User: How does a small helical binder grip a site where greasy side chains lie among charged ones, covering the former without stranding the latter? The target is a signal transduction protein from Chloroflexota, possibly just one domain of it.

Target sequence: MQVREIMTSDVISVPENNTIEDAARVLARHRISGLPVVNEAGALVGLVTEYDFISKQGATVADIMSRGVISVTEDTDVEEVAHLLANRRIRRVPVLRGDRLIGIVSRSDLIKQIAMRWVCPVCGEVVRGPEAPEQCPRCHAPKSVFTHETMHPGM

Starting 65-residue minibinder: SLEEEIIELFKKVEESDDYDEKEEYFVRLIRALSKFRQQNKKKWKKFAKRFKKLWNKYYPDYMNF

Here is the predicted structure of the unmutated complex.
Amino acid sequence: MQVREIMTSDVISVPENNTIEDAARVLARHRISGLPVVNEAGALVGLVTEYDFISKQGATVADIMSRGVISVTEDTDVEEVAHLLANRRIRRVPVLRGDRLIGIVSRSDLIKQIAMRWVCPVCGEVVRGPEAPEQCPRCHAPKSVFTHETMHPGM
Amino acid sequence: SLEEEIIELFKKVEESDDYDEKEEYFVRLIRALSKFRQQNKKKWKKFAKRFKKLWNKYYPDYMNF
């Protein structure tokens, strides 16, 4: 499973020339703790947080942002991302195509997308995914046999 | 004073039931805290800790990216 399959592609970001006040409004409005900062080409150039806004001085986001942002590519394996988040003690990581910001993946995205498994009540076959399969791949039982009682947290 | 404004803004954020109001009060609070750091860094540190706790309470995403 690759990051592009589970990432959030509707990325909230701000341009590097944005004013600090405008960026602070974006952060508060979307109720998030960090904003990826992009240049005119859409490339990831930094990261800014609510703490940066109160602790640093400048006219623009570029003046206060952190550089050298830890990121992954859309082809990165999901298990590798899980290790990265744990080892670096971060909750989310930007996803790039080349140098362009195309998504964000969080610890919650990992849990939500890979934790689900479905057990066929007819034959015992285990299927992983965010929803029950259209048919059991083993016995061809219809999706309707899969209820919330057959859904289990992933292992 | 700026200190009094910060104290009042903390109260307004905590008392508001509306996220649009919280957004406005948070933005004002950020502006005031940024200015206040230059006046009194020691008191600013206490306000910054309170701000971080308040932010995490209402915006429970993790603080670090």

Advisor: The structures and binding effects here are all computed, with no experimental test. The binder's second and third helices cover a hydrophobic patch including target L27, A28, F53 and I54, bordered by E21, R25, R29 and E50. Its tail reaches toward target R92.

User: The first candidate mutates the binder with A48Q, M63L and N64Y. A48 grazes target Y51 and I54, while M63 and N64 are barely in contact near target R91.

Advisor: It scores below the starting design, which remains the incumbent. Q48 packs against target Y51 and I54, but L63 and Y64 stay peripheral and binder Y62 loses target R91. That loss may outweigh the gain.

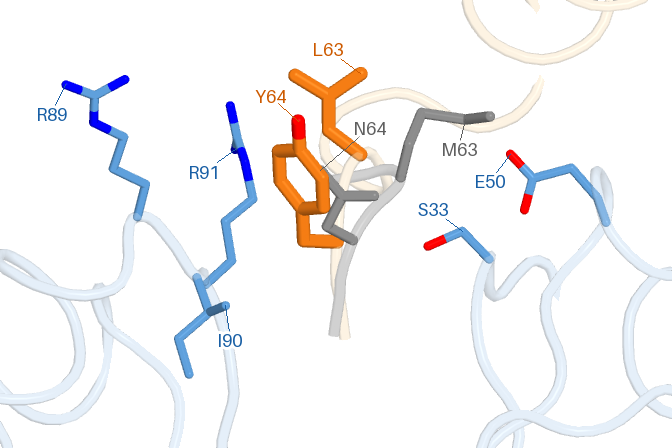
N64Y and M63L near target S33, I90 and R91, with old side chains gray, new ones orange and target residues blue. The close-ups each come from a single predicted structure, whose polar contacts are dashed; the text counts only contacts that most of the models share.

User: What about L33F and R37K? L33 rests on target I54, and R37 on target S55.

Advisor: The modelled interface deteriorates sharply, leaving no reliable binding mode. A rigid ring may fit poorly where leucine sat, though the shorter lysine could also contribute.

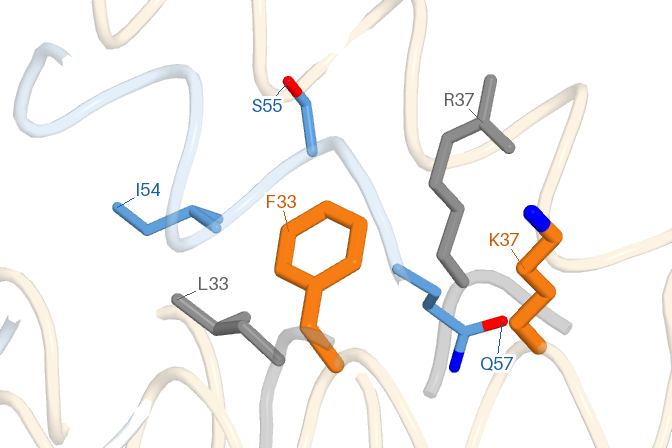
R37K and L33F beside target I54, S55 and Q57.

User: Next come F51A and F65V. F51 lies against target E50 and I54, and F65 against a patch including target P36, L47 and I104.

Advisor: The pair is predicted to be strongly deleterious, and the binder's placement becomes uncertain. Shrinking both rings probably removes buried surface at two separate places.

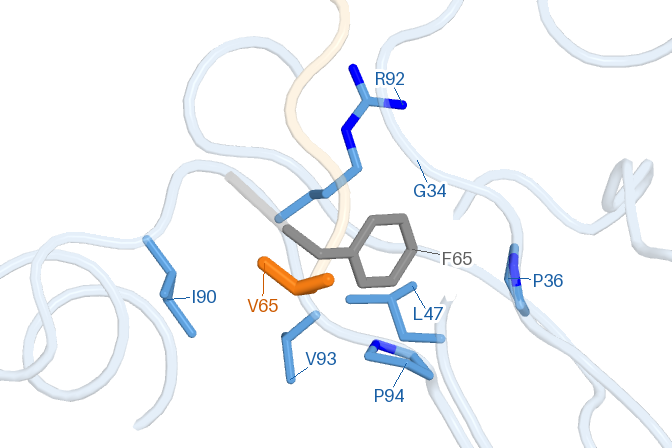
F65V near target P36, L47 and R92, with the variant overlaid on the earlier pose.

User: Suppose I30Q, F51V, Y62W and F65Y come together. I30 covers target F53 and I54, Y62 meets target R91, and both phenylalanines sit as before.

Advisor: This scores far below the incumbent, with no dependable pose. A polar amide on the hydrophobic patch and a smaller residue at 51 are plausible costs, but the four effects cannot be separated.

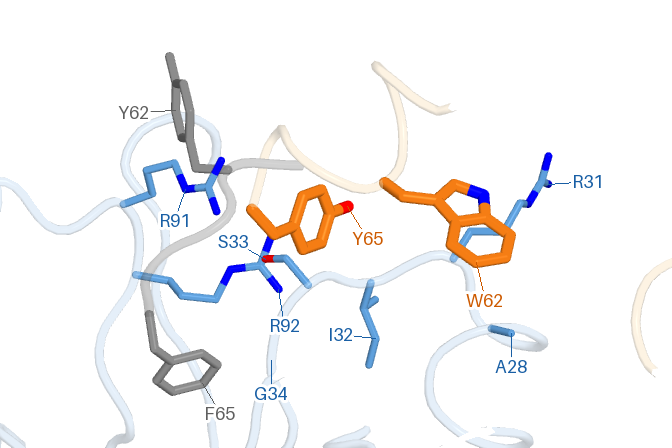
F65Y and Y62W near target I32, R91 and R92, with the variant overlaid on the earlier pose.

User: And E23Y with S34L? E23 forms a salt bridge with target R29, and S34 hydrogen-bonds to target Q57.

Advisor: They are predicted to be highly deleterious, and no convincing complex emerges. Tyrosine gives up a charge pair, while leucine may be too large for serine's place.

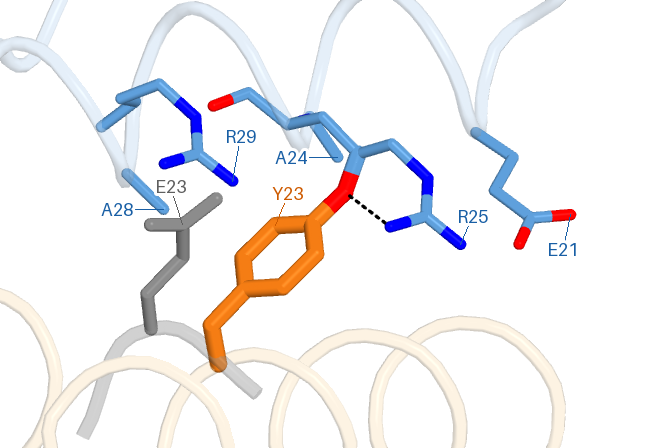
E23Y beside target R25, A28 and R29.

User: Another candidate has S34I, R37H, D61E and F65P. S34 bonds to target Q57, R37 meets target S55, D61 pairs with target R92, and F65 lies by target P36.

Advisor: Again the modelled interface deteriorates greatly, without a trustworthy pose. Branched isoleucine might crowd position 34, and proline restricts the tail's backbone, but neither is tested alone.

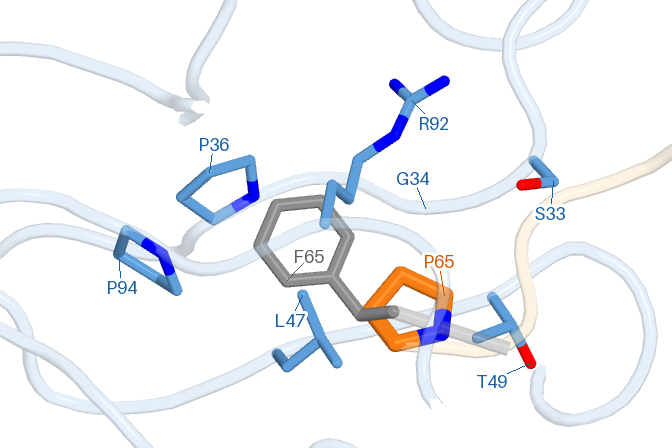
F65P near target G34, P36 and R92, with the variant overlaid on the earlier pose.

User: Consider Q38P, W55R, M63Y and N64H. Q38 hydrogen-bonds to target Q57, W55 covers target L27, A28 and E50, and residues 63 and 64 only brush the surface.

Advisor: The set is predicted to be beneficial and becomes the incumbent. R55 still packs against target L27, adds a salt bridge to E50, and hydrogen-bonds to the target backbone at L27, H30 and I32. Arginine suits such a pocket, offering a greasy stem and a tip that donates several hydrogen bonds.

Binder Y63 settles on target I32, P38 makes no lasting contact, and H64 stays marginal. Binder F26 also gains target A28, and S34 gains a backbone hydrogen bond with target I54. R55 is an appealing explanation, but the credit belongs to the group.

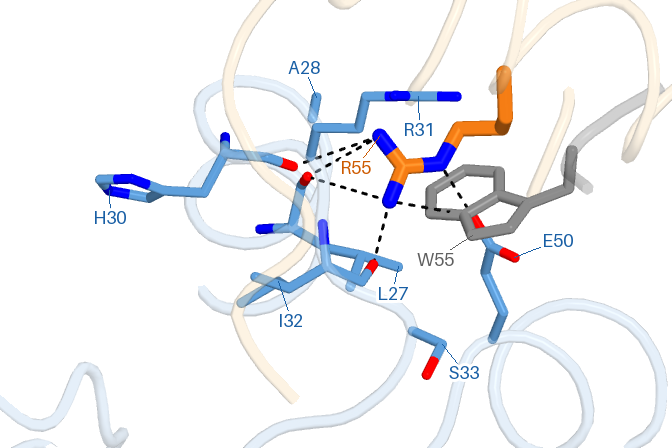
W55R among target L27, H30, I32 and E50.

User: On that background, how do L33F and K35H fare? L33 contacts target I54, and K35 hardly reaches target Q57.

Advisor: They score well below the incumbent. F33 still meets target I54 and H35 stays marginal, while binder F26 loses target A28. The ring may shift the helix, but with contacts gained elsewhere, the size of the drop is unexplained.

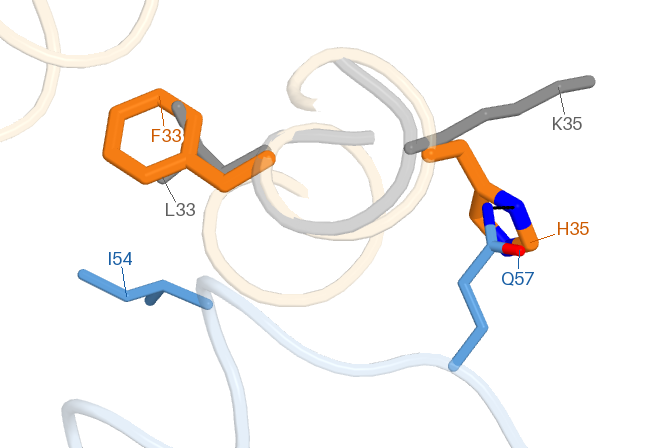
L33F and K35H beside target I54 and Q57.

User: Then take S34A and Y63S. S34 packs against target I54 and shares a backbone hydrogen bond with it, while Y63 leans on target I32.

Advisor: The modelled interface improves, so both mutations carry forward. A34 keeps both interactions, and S63 has no stable partner. Alanine favors helices and fits close approaches without burying a hydroxyl, which may help, although the contacts show no obvious gain.

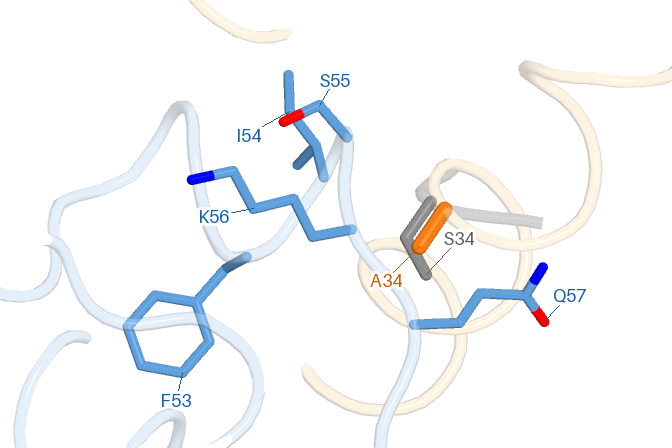
S34A beside target F53, I54 and Q57.

User: What happens with F26E, A34S, R55E and S63D? F26 touches target A28, A34 meets target I54, R55 pairs with target E50, and S63 is free.

Advisor: The candidate scores far below the incumbent and has no credible docked position. Serine at 34 appears in earlier incumbents, so the acids are likelier causes. E55 would face the like-charged target E50, and E26 would bring charge to a nonpolar contact.

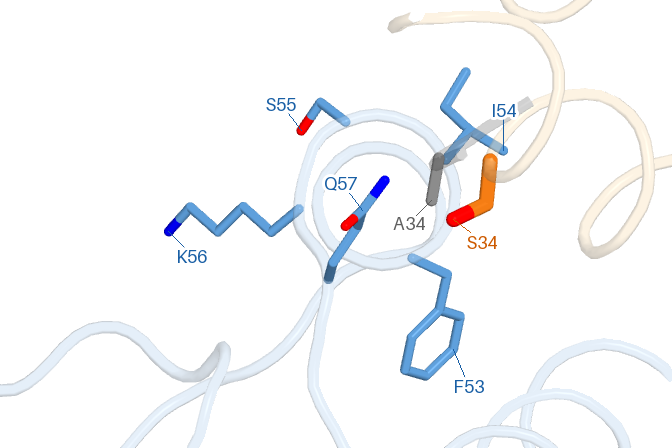
A34S beside target I54, S55 and Q57.

User: Now V27Q, L33F, Y62F and F65H. V27 packs against target E21 and R25, and L33 against I54. Y62 currently hydrogen-bonds to target E50 and the I32 backbone, and F65 rests on target R92.

Advisor: These are predicted to be strongly deleterious, with the pose unresolved. L33F recurs in another large drop, making it a suspect, though it always has company.

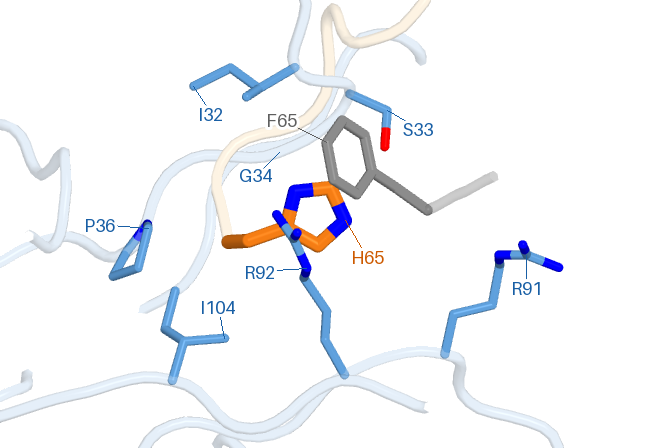
F65H near target G34, R91 and R92, with the variant overlaid on the earlier pose.

User: How about E23K, R37M and S63G? E23 now bridges target R25 and R29, R37 touches target S55, and S63 has no regular partner.

Advisor: The modelled interface deteriorates badly, and the binder docks differently. K23 loses contact, M37 lands on target I20 and F53, and G63 skims target Y51. Repulsion between the lysine and the two arginines may drive the move.

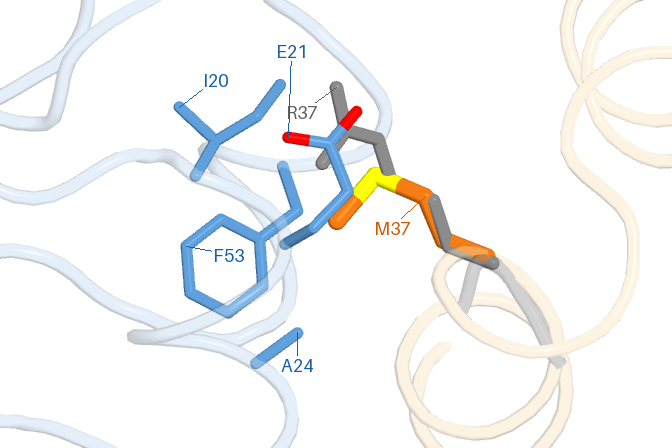
R37M near target I20 and F53, with the old binder overlaid on the new pose.

User: And E23L with Y62F? These replace the same bridging glutamate and the tyrosine bonded to target E50 and I32.

Advisor: Together they are predicted to be neutral, and the incumbent stays. L23 packs along target R25 and R29, while F62 makes backbone hydrogen bonds with target R31 and R92. Arginine stems offer hydrophobic surface, which may compensate for the lost salt bridges.

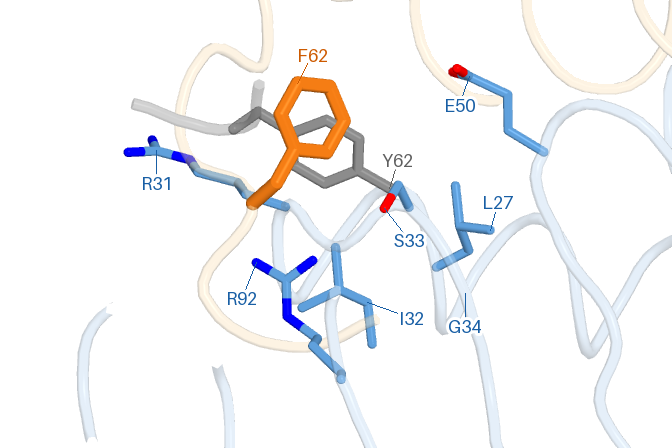
Y62F near target R31, E50 and R92.

User: Another combines Y19K, A34V and Y62F. Y19 grazes target A28 and R29, A34 sits against target I54, and Y62 bonds to target E50.

Advisor: It scores far below the incumbent. K19 lies near target R29, V34 contacts target I54 and Q57 without the backbone hydrogen bond, and F62 only skims target R92. Since Y62F is tolerated alongside E23L, crowding by valine or repulsion from lysine seems more likely.

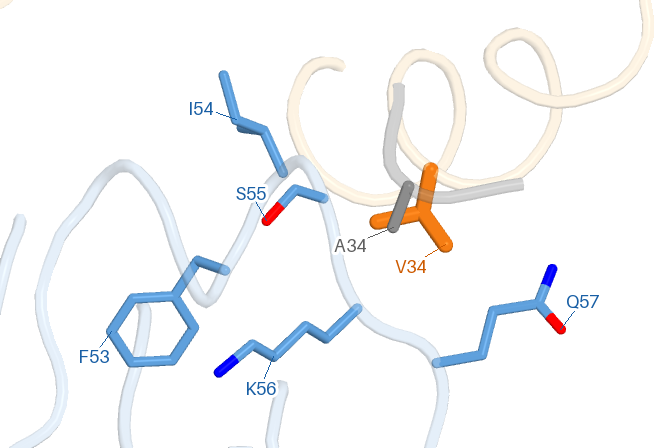
A34V beside target I54 and Q57.

User: What of K52Y, S63Y and F65Q? K52 and S63 lack consistent contacts, and F65 rests on target R92.

Advisor: This candidate scores above the incumbent and replaces it. Y52 joins the packing around target I54, and Y63 reaches target K112. The Q65 side chain hydrogen-bonds to the target backbone at I12 and G34 and packs against I32 and I104, while its own backbone bonds to target S33, G34 and R92. An amide can satisfy exposed backbone groups as phenylalanine cannot, although either tyrosine may share the credit.

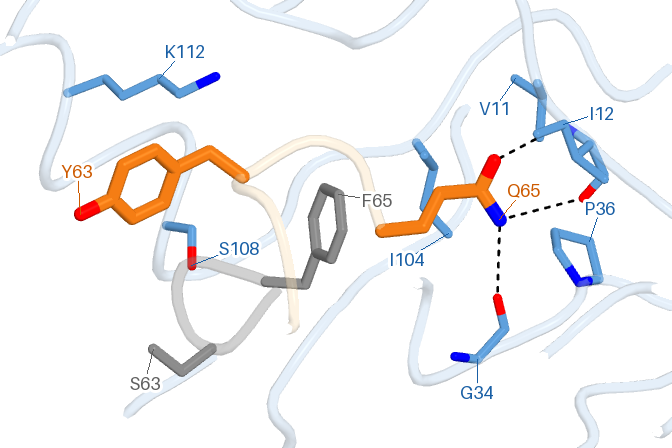
F65Q and S63Y near target I12, G34 and K112, with the old binder overlaid on the new pose.

User: Then F51L and Y62W? F51 packs against target E50 and I54, and Y62 now has no settled contact.

Advisor: The pair is predicted to be deleterious. L51 keeps both partners, and W62 merely grazes target S108 and K112. Binder E23, V27 and R31 each lose a contact, suggesting that the smaller leucine or bulkier tryptophan disturbs how the helices sit.

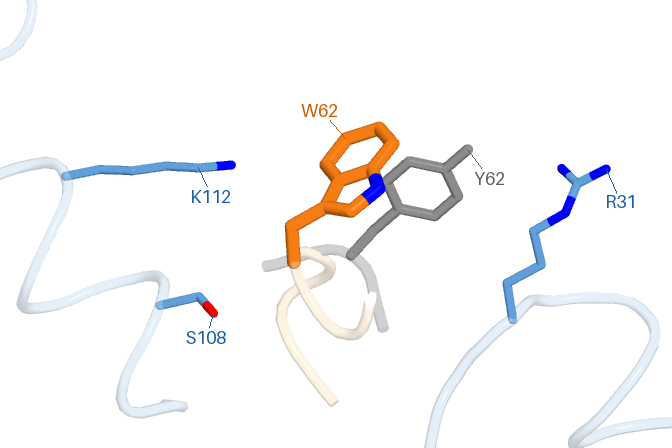
Y62W near target R31, S108 and K112.

User: Take L33Q, R55Q and Y63V. L33 meets target I54, R55 binds target E50 and the L27 and I32 backbone, and Y63 touches target K112.

Advisor: The modelled interface deteriorates steeply. Q33 still touches target I54, but Q55 retains only the bond to target I32. V63 barely reaches the target, and binder Q65 loses two backbone hydrogen bonds. Shorter, uncharged glutamine probably cannot do all of arginine's jobs, and the looser tail may add to the cost.

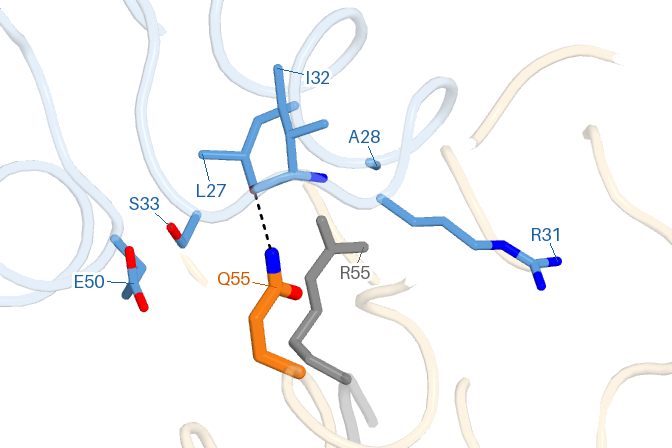
R55Q among target L27, I32 and E50.

User: And F26W, L33K and Y52H? F26 covers target A24, L27 and A28, while L33 and Y52 both contact target I54.

Advisor: They score far below the incumbent, yielding no well-defined complex. Tryptophan may overfill its space, and lysine and histidine make the surroundings of target I54 more polar.

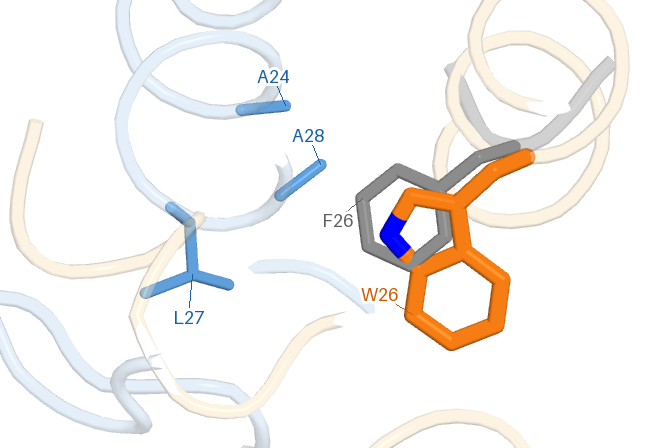
F26W near target A24, L27 and A28, with the variant overlaid on the earlier pose.

User: Which design comes out best, and what does this target want?

Advisor: The best carries S34A, Q38P, K52Y, W55R, M63Y, N64H and F65Q. It scores far above the start, with a confidently modelled interface.

Final sequence: SLEEEIIELFKKVEESDDYDEKEEYFVRLIRALAKFRPQNKKKWKKFAKRFYKLRNKYYPDYYHQ

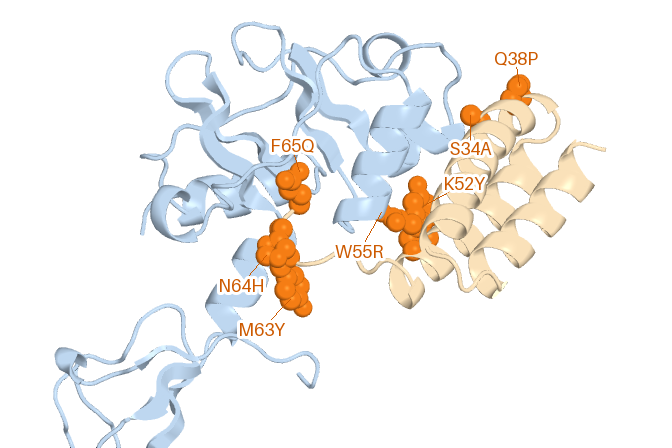
The final complex, with the target pale blue, the binder pale orange and side chains that differ from the start as orange spheres.

The predictions favor a hydrophobic core, with binder I30, L33, W44, F51 and Y52 around target I54, and binder F26 on target A24, L27 and A28. They favor a small residue at binder position 34, where the backbones meet, arginine at 55 to engage target E50 and nearby backbone, and glutamine at 65 to fasten the tail near target G34. At the rim, binder E24, R31 and D61 complement target R25, E21 and R91, while position 23 appears to accept glutamate or leucine.

Because mutations come in groups, what to avoid is inferred. The predictions disfavor replacing binder L33 with an aromatic or polar residue, shrinking F51, enlarging residue 34 beyond serine, removing the positive charge at 55, and pointing lysines at target R25 and R29.